# An antibody Fv against a glycine cleavage system H protein

The target was the glycine cleavage system H protein from Bdellovibrionales, a member of a family of small carriers that shuttle reaction intermediates on a lipoyl arm. The binder was an antibody Fv of 220 residues.

Target sequence: MGFHVPEDLYYTKEHEWAQVDENIVTVGLTEFAQDQLGEVVYVDLPEEGQKVTQGQTFGVVESVKAVSDLFAPVSGTVIEVNSSLLDDPSSLNDDPNNDGWLVRIEMDSEKELANLLRAPEYKKLISEK

Starting design: VH: EVQLQESGPSLVKPSQTLSLTCSVTGDSITSNAWSWIRKFPGNKLEYMGYIRSNGNTYYHPSLKSRISITRDTSKNQYYLQLNSVTTEDTATYYCARSNYDYWGQGTSVTVSS VL: DIVLTQSPATLSVTPGDSVSLSCRASQSVGKFLHWYQQKSHESPRLLIKYGKNLESGIPSRFSGSGSGTDFTLSINSVETEDFGMYFCQQVQSFPRTFGGGTKLEIK

Predicted complex (target, then binder):
Amino acid sequence: MGFHVPEDLYYTKEHEWAQVDENIVTVGLTEFAQDQLGEVVYVDLPEEGQKVTQGQTFGVVESVKAVSDLFAPVSGTVIEVNSSLLDDPSSLNDDPNNDGWLVRIEMDSEKELANLLRAPEYKKLISEK
Amino acid sequence: EVQLQESGPSLVKPSQTLSLTCSVTGDSITSNAWSWIRKFPGNKLEYMGYIRSNGNTYYHPSLKSRISITRDTSKNQYYLQLNSVTTEDTATYYCARSNYDYWGQGTSVTVSS
Amino acid sequence: DIVLTQSPATLSVTPGDSVSLSCRASQSVGKFLHWYQQKSHESPRLLIKYGKNLESGIPSRFSGSGSGTDFTLSINSVETEDFGMYFCQQVQSFPRTFGGGTKLEIK
């Protein structure tokens, strides 16, 4: 049984996905990440206007099992935050690639995308030993 | 400091291919995404498509059978080709950086017999 | 495609007047709406990003408001250099789309 890993996304080694539309990057947790976390009960997200840096934390997710940092896939400015997750984070588990999105970032440069994984590399990362 | 400039023919005959060049200075075309936009007579703007830093292209659905956006990274230029033009393709054509902060001056293209 | 409807089509004013230009979207675009000015024989000039964020170098008499489907560009005390065309653009969805424009002209 494999996890859904869309081919048109970018991935971090910390299990975030990034969808790129021109200079706007939408960020979320992979299906693998939410499966490892279990039931999410709380999420802490940055404010609109905050700067984020590739590879550094921008937020926190807490599940019944664990607390985990959220890492920025690209450097830029947070333009939008999924405020529905603050009220009810269940979309992170139920629909991680769509309704479970976390933030949208106006990225500073496309250069940083070269540091991210594509679907084949991410599938290898999450494959069982 | 970033400057874009369109160049190409001002007159193209129907059924021919429109070919335009955007020359970029002050930024590398491999560091950003780059768009083509056109303005029809009557002040209607149409987004045509863009090319990403990795060379992937994304086109307006109404144009996807006729449009091609390409680049030459060694010349720091990107290009528009529009096949099988008609008089309806008469417009001013702009190149722009995809965050829309820098635009070329535009080049007027008339499609006429 | 998301359709943007700008109104009025033409707005005739005297320098010093304050004005508001409307842009309505056929479906929500959140805050993902930009405003441009285009004077005769010039390229579009980005004024406002994401509904309300004033671009560097743009005079403070320009402001943007709204979200979702209804957006407004306001010009406080119009100056002679402000006459020209104004366009909105949505950047929520591909393909990006523009409004039909509002012509701001001298009365």

The site was largely acidic. It comprised a loop bearing E22 and N23, strand residues including Y10, V20, D21, I24, I79, E80 and E106, the loop residue E48, and a helical stretch with E110 and K111. Below, H: and L: mark the binder's heavy and light chains, and residues without a prefix belong to the target. Numbering runs sequentially along each chain and follows no antibody scheme. All structures and binding effects described here, however plausible, were computed rather than measured.

## Around E110 and I79

The H:S53G variant's predicted affinity for the target increased over that of the starting design. In CDR-H2, the serine had packed against E110 and hydrogen-bonded to it through both side chain and backbone. Glycine kept only the backbone bond, while L:R96 gained a hydrogen bond to the backbone of D21. The hydroxyl was evidently dispensable, and glycine may have let the loop settle more comfortably. This design became the current lead.

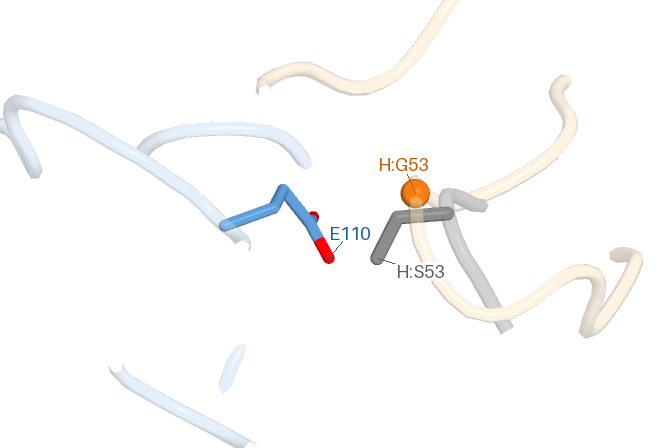
H:S53G beside E110, with the old side chain in gray, the new residue in orange and the target's residues in blue. These views use one predicted model apiece and draw its polar contacts as dashes; the text follows the consensus of the predictions, so the two can differ.

For H:R52N/H:G53N, the bottom line was much poorer predicted binding. H:R52 had formed a salt bridge with E110, hydrogen-bonded to Y10 and lain against Y10 and V20. Asparagine has neither that reach nor that charge, and the second mutation returned a side chain to position 53. The variant could not be placed reliably on the target, and the two effects could not be separated.

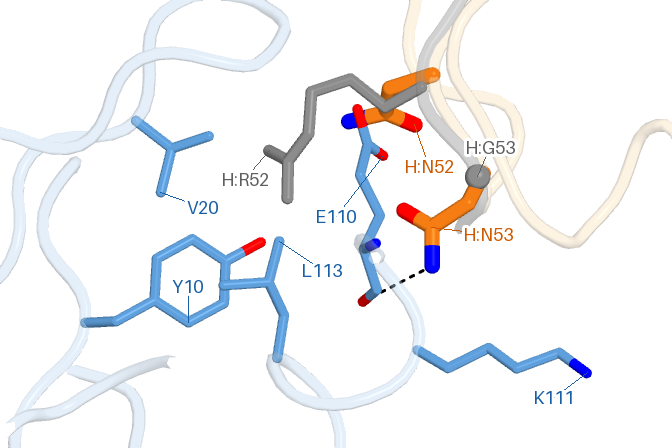
H:R52N/H:G53N with Y10, V20, E110, K111 and L113.

The current lead was next altered by H:N32Y/L:Y50S, and its modelled grip was greatly loosened. H:N32, in CDR-H1, had only grazed D108 and E110. L:Y50, in CDR-L2, had covered I24, I79 and E106 and hydrogen-bonded to E106. No dependable complex emerged. Losing the ring over the two isoleucines was a plausible cause, although the new heavy-chain tyrosine may also have interfered.

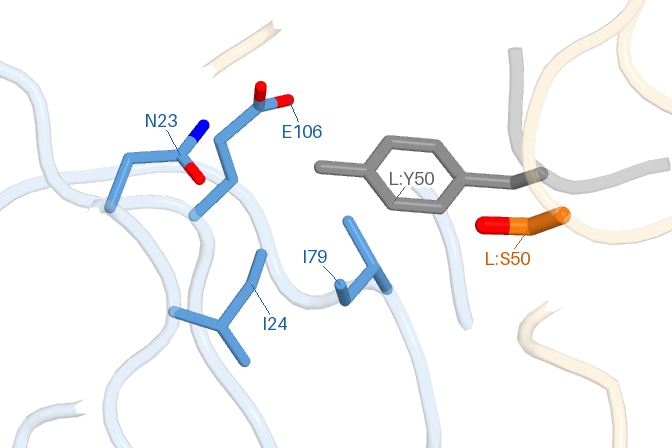
L:Y50S with N23, I24, I79 and E106.

The H:R52Y variant's computed affinity decreased sharply. Tyrosine packed against V20, E22 and E110 and hydrogen-bonded to the backbone of V20 and E22, but the salt bridge to E110 and the bond to Y10 were gone. Nearby, H:Y50 traded its bond to the E22 backbone for one to D21, and H:Y47 and H:Y100 no longer packed against E22. A rigid, neutral ring apparently could not stand in for arginine, and seemed to disturb its neighbours too.

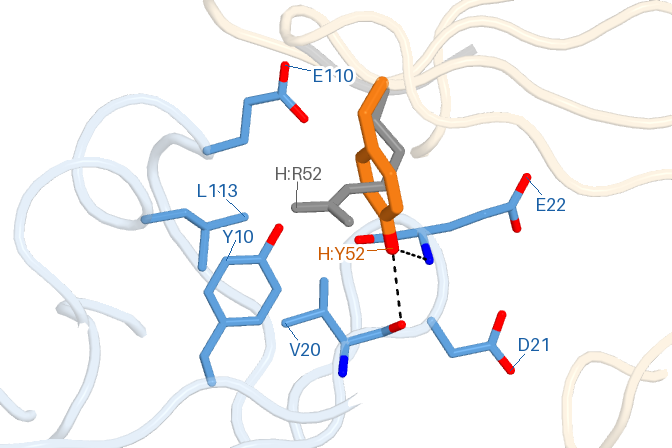
H:R52Y with Y10, V20, D21, E22, E110 and L113.

## The E22–N23 loop and its surroundings

H:Y50N/H:N99D came down to far poorer predicted binding. H:Y50, in CDR-H2, had rested against E22 and hydrogen-bonded to its backbone, while H:N99, in CDR-H3, had rested against N23. The model found no convincing arrangement for the variant. Shortening the tyrosine probably removed a wall of the pocket around E22, and aspartate brought negative charge toward an acidic surface. Either could have been responsible.

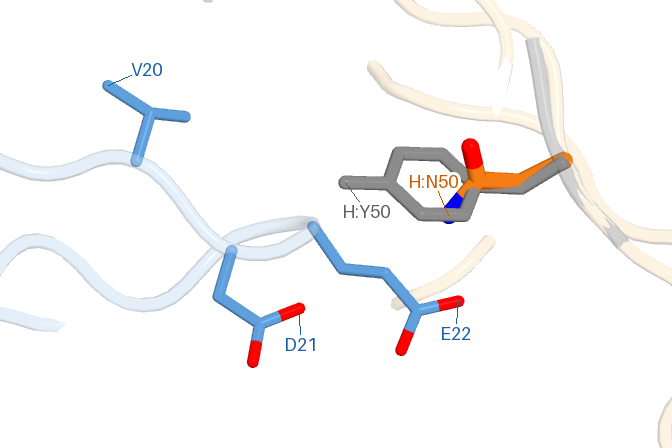
H:Y50N, laid onto the earlier design's pose, with V20, D21 and E22.

Altering the binder by H:S35L/H:S98R greatly weakened its expected hold. Both serines had lined the same pocket, with H:S35 hydrogen-bonding to E22 and H:S98 packing against it. The variant's position on the target was uncertain. Arginine might seem a natural partner for glutamate, but this pair of larger side chains probably left E22 too little room, and leucine could not replace the lost hydroxyl.

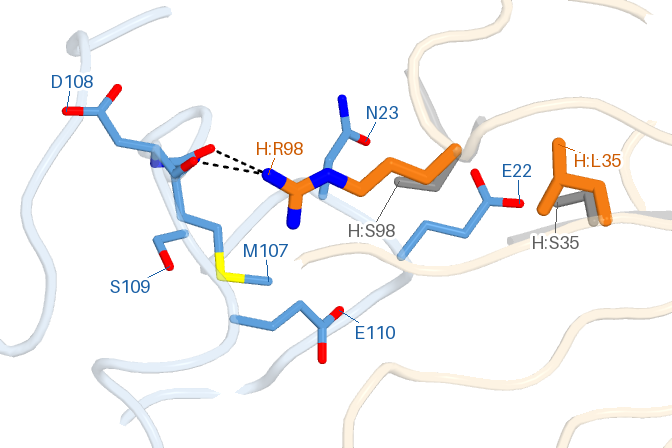
H:S35L/H:S98R with E22, N23 and the stretch from M107 to E110.

The H:N99P variant's predicted affinity increased. Where asparagine had packed against N23, proline only brushed N23 and E106, but the surrounding contacts shifted. H:A33 now met E22, H:S98 met N23, and L:Y50 hydrogen-bonded to N23. In exchange, the H:S35 bond to E22, the H:Y47 packing against E22 and the L:R96 bond to the D21 backbone were lost. Proline restricts the backbone and may have held the short CDR-H3 in a favorable shape. This design became the current lead, retaining H:S53G.

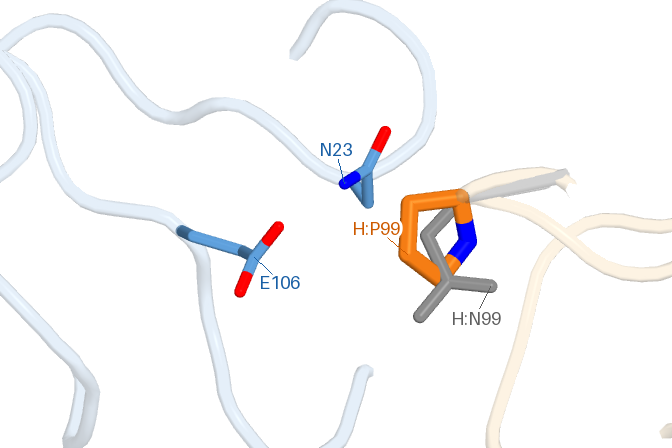
H:N99P with N23 and E106.

The net result of L:V91H was poorer computed binding. The valine, in CDR-L3, had made no persistent contact with the target, whereas histidine hydrogen-bonded to E22 and N23. However, L:K31 lost its bond to the I79 backbone while gaining packing against E48, and L:F32 lost contact with E80. The larger residue may have displaced CDR-L1, or paid more for burying its polar ring than the new bonds returned.

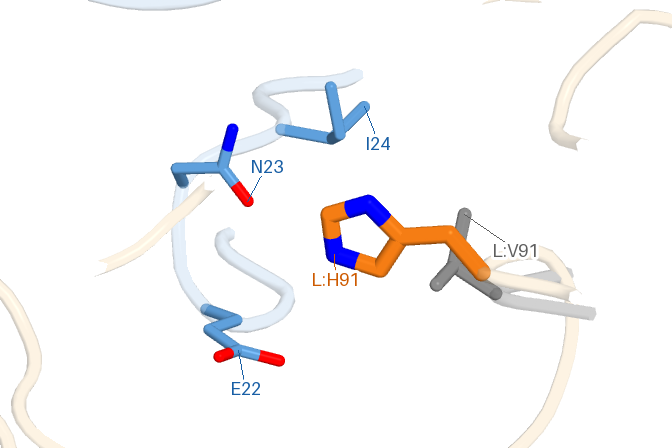
L:V91H with E22, N23 and I24.

With L:Y50G, the binder's modelled grip was severely loosened. The tyrosine had hydrogen-bonded to N23 and E106 while covering I24, I79 and E106. Glycine offered none of this, and no reliable binding arrangement remained. This single mutation supported the inference that losing the same tyrosine had harmed the earlier design containing L:Y50S.

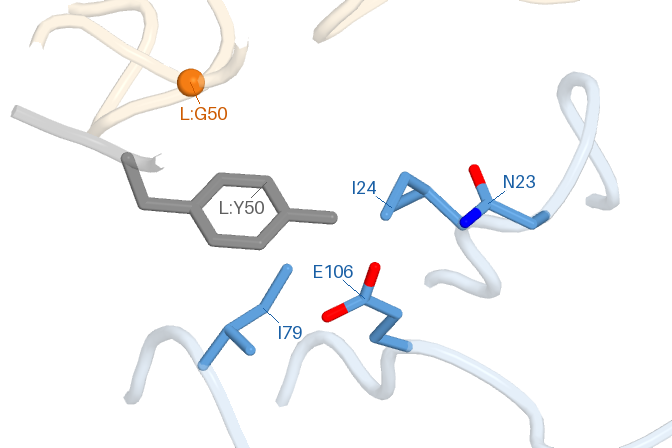
L:Y50G with N23, I24, I79 and E106.

The H:R52K/H:Y100I variant's expected affinity fell steeply, and its placement on the target was again doubtful. Lysine kept the positive charge but lacked the broad guanidinium group with which arginine had engaged both Y10 and E110. In CDR-H3, isoleucine removed a ring and hydroxyl that had packed against E22 and hydrogen-bonded to it. Because both changed together, lysine alone remained untested.

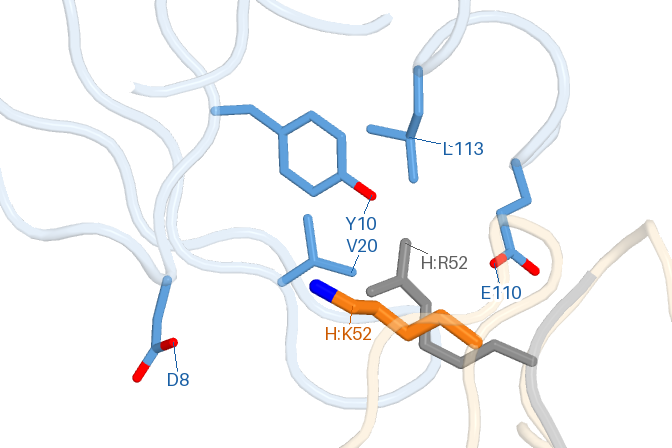
H:R52K with D8, Y10, V20, E110 and L113.

## The flanks, at CDR-H1 and CDR-L1

For H:S31D/L:F32L, the upshot was improved predicted binding. Aspartate preserved the backbone-to-backbone bond with E110 and the packing against K111, and replaced serine's hydrogen bond to K111 with a salt bridge. Leucine kept only I24 from phenylalanine's contacts with I24, I79, E80 and R104. Meanwhile L:K31 packed against E48 and exchanged its bond to the I79 backbone for one from its own backbone to E80, and H:S35 regained its bond to E22. The charge pair offered an attractive explanation, but neither mutation was tested alone. Both were carried forward in the new current lead.

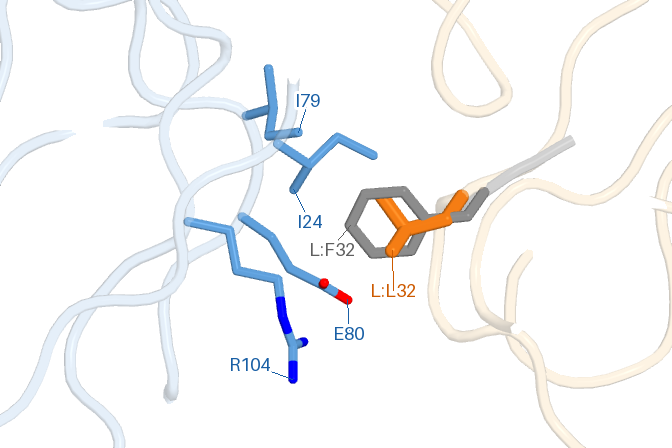
L:F32L with I24, I79, E80 and R104.

The binder was then altered by H:T30W/H:D31H, which loosened its computed grip. Tryptophan, like the threonine before it, barely reached the target. Histidine retained the backbone bond to E110 and the packing against K111 but lost the salt bridge. This was consistent with a useful role for negative charge at H:31, though the bulky tryptophan may have carried a cost of its own.

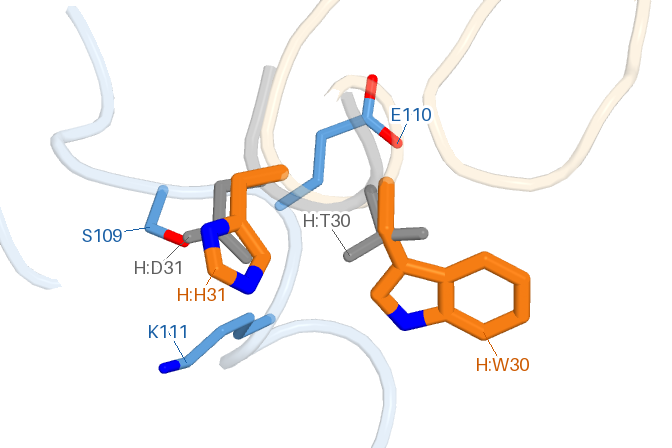
H:T30W/H:D31H with S109, E110 and K111.

The H:N32H variant's predicted affinity was roughly maintained. Asparagine had skimmed E110, and histidine merely skimmed D108 and E110, while L:V91 lost its packing against I24. The position seemed too peripheral for this exchange to matter, and the current lead stood.

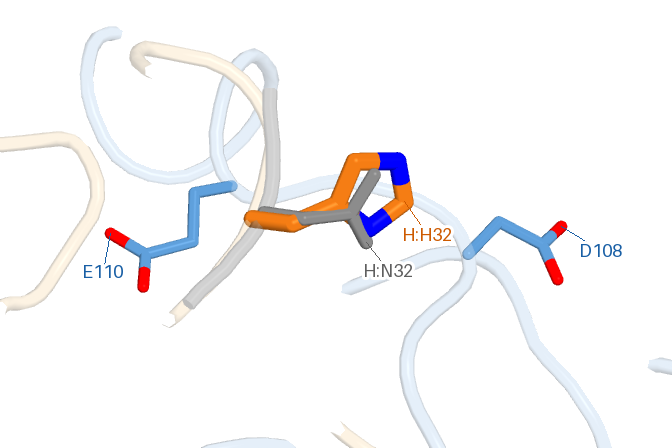
H:N32H with D108 and E110.

On balance, H:A33P/L:G30S left modelled binding essentially unaffected. Proline kept alanine's contact with E22 and added packing against E110. The serine hydrogen-bonded to E80, which glycine had hardly reached, but the backbone bond from L:K31 to E80 disappeared. L:R96 regained its bond to the D21 backbone. The added contacts brought no clear benefit, perhaps partly because one bond to E80 simply replaced another, and neither mutation was kept.

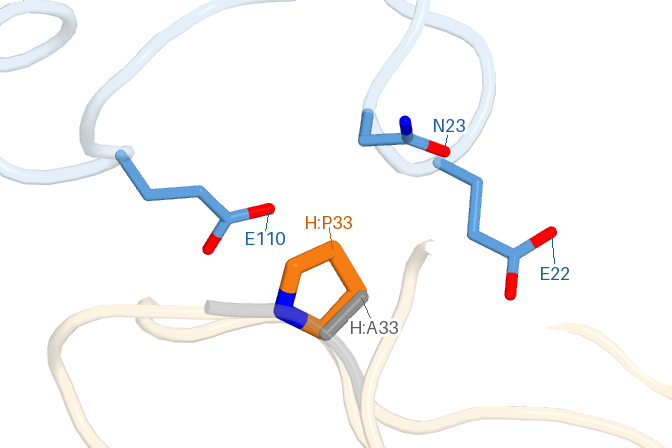
H:A33P with E22, N23 and E110.

## The assembled interface

The best design carried H:S31D/H:S53G/H:N99P/L:F32L. It was predicted to bind far better than the starting design, and its interface was modelled with confidence.

Final design: VH: EVQLQESGPSLVKPSQTLSLTCSVTGDSITDNAWSWIRKFPGNKLEYMGYIRGNGNTYYHPSLKSRISITRDTSKNQYYLQLNSVTTEDTATYYCARSPYDYWGQGTSVTVSS VL: DIVLTQSPATLSVTPGDSVSLSCRASQSVGKLLHWYQQKSHESPRLLIKYGKNLESGIPSRFSGSGSGTDFTLSINSVETEDFGMYFCQQVQSFPRTFGGGTKLEIK

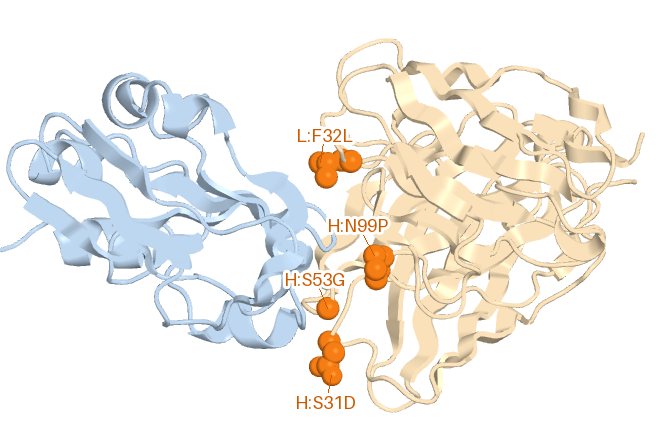
The whole final complex, with the target in pale blue, the binder in pale orange and the side chains that differ from the start as orange spheres.

The predictions favored two anchors most clearly: arginine at H:52, spanning Y10, V20 and E110, and tyrosine at L:50, covering I24 and I79 while bonding to N23 and E106. Between them, E22 sat among the hydroxyl groups of H:S35, H:Y47, H:S98 and H:Y100 and the ring of H:Y50, with L:R96 pairing with both D21 and E22. The case for keeping the pocket's serines small and its tyrosines intact rested on paired mutations. Lysines at L:31, L:49 and L:52 matched E48 and E106, although they were never varied.

Around this core, the predictions favored glycine at H:53, proline at H:99, and aspartate at H:31 opposite K111 in combination with leucine at L:32. They argued against replacing either anchor, crowding the E22 pocket or placing histidine at L:91, and they showed that added hydrogen bonds did not by themselves raise computed affinity.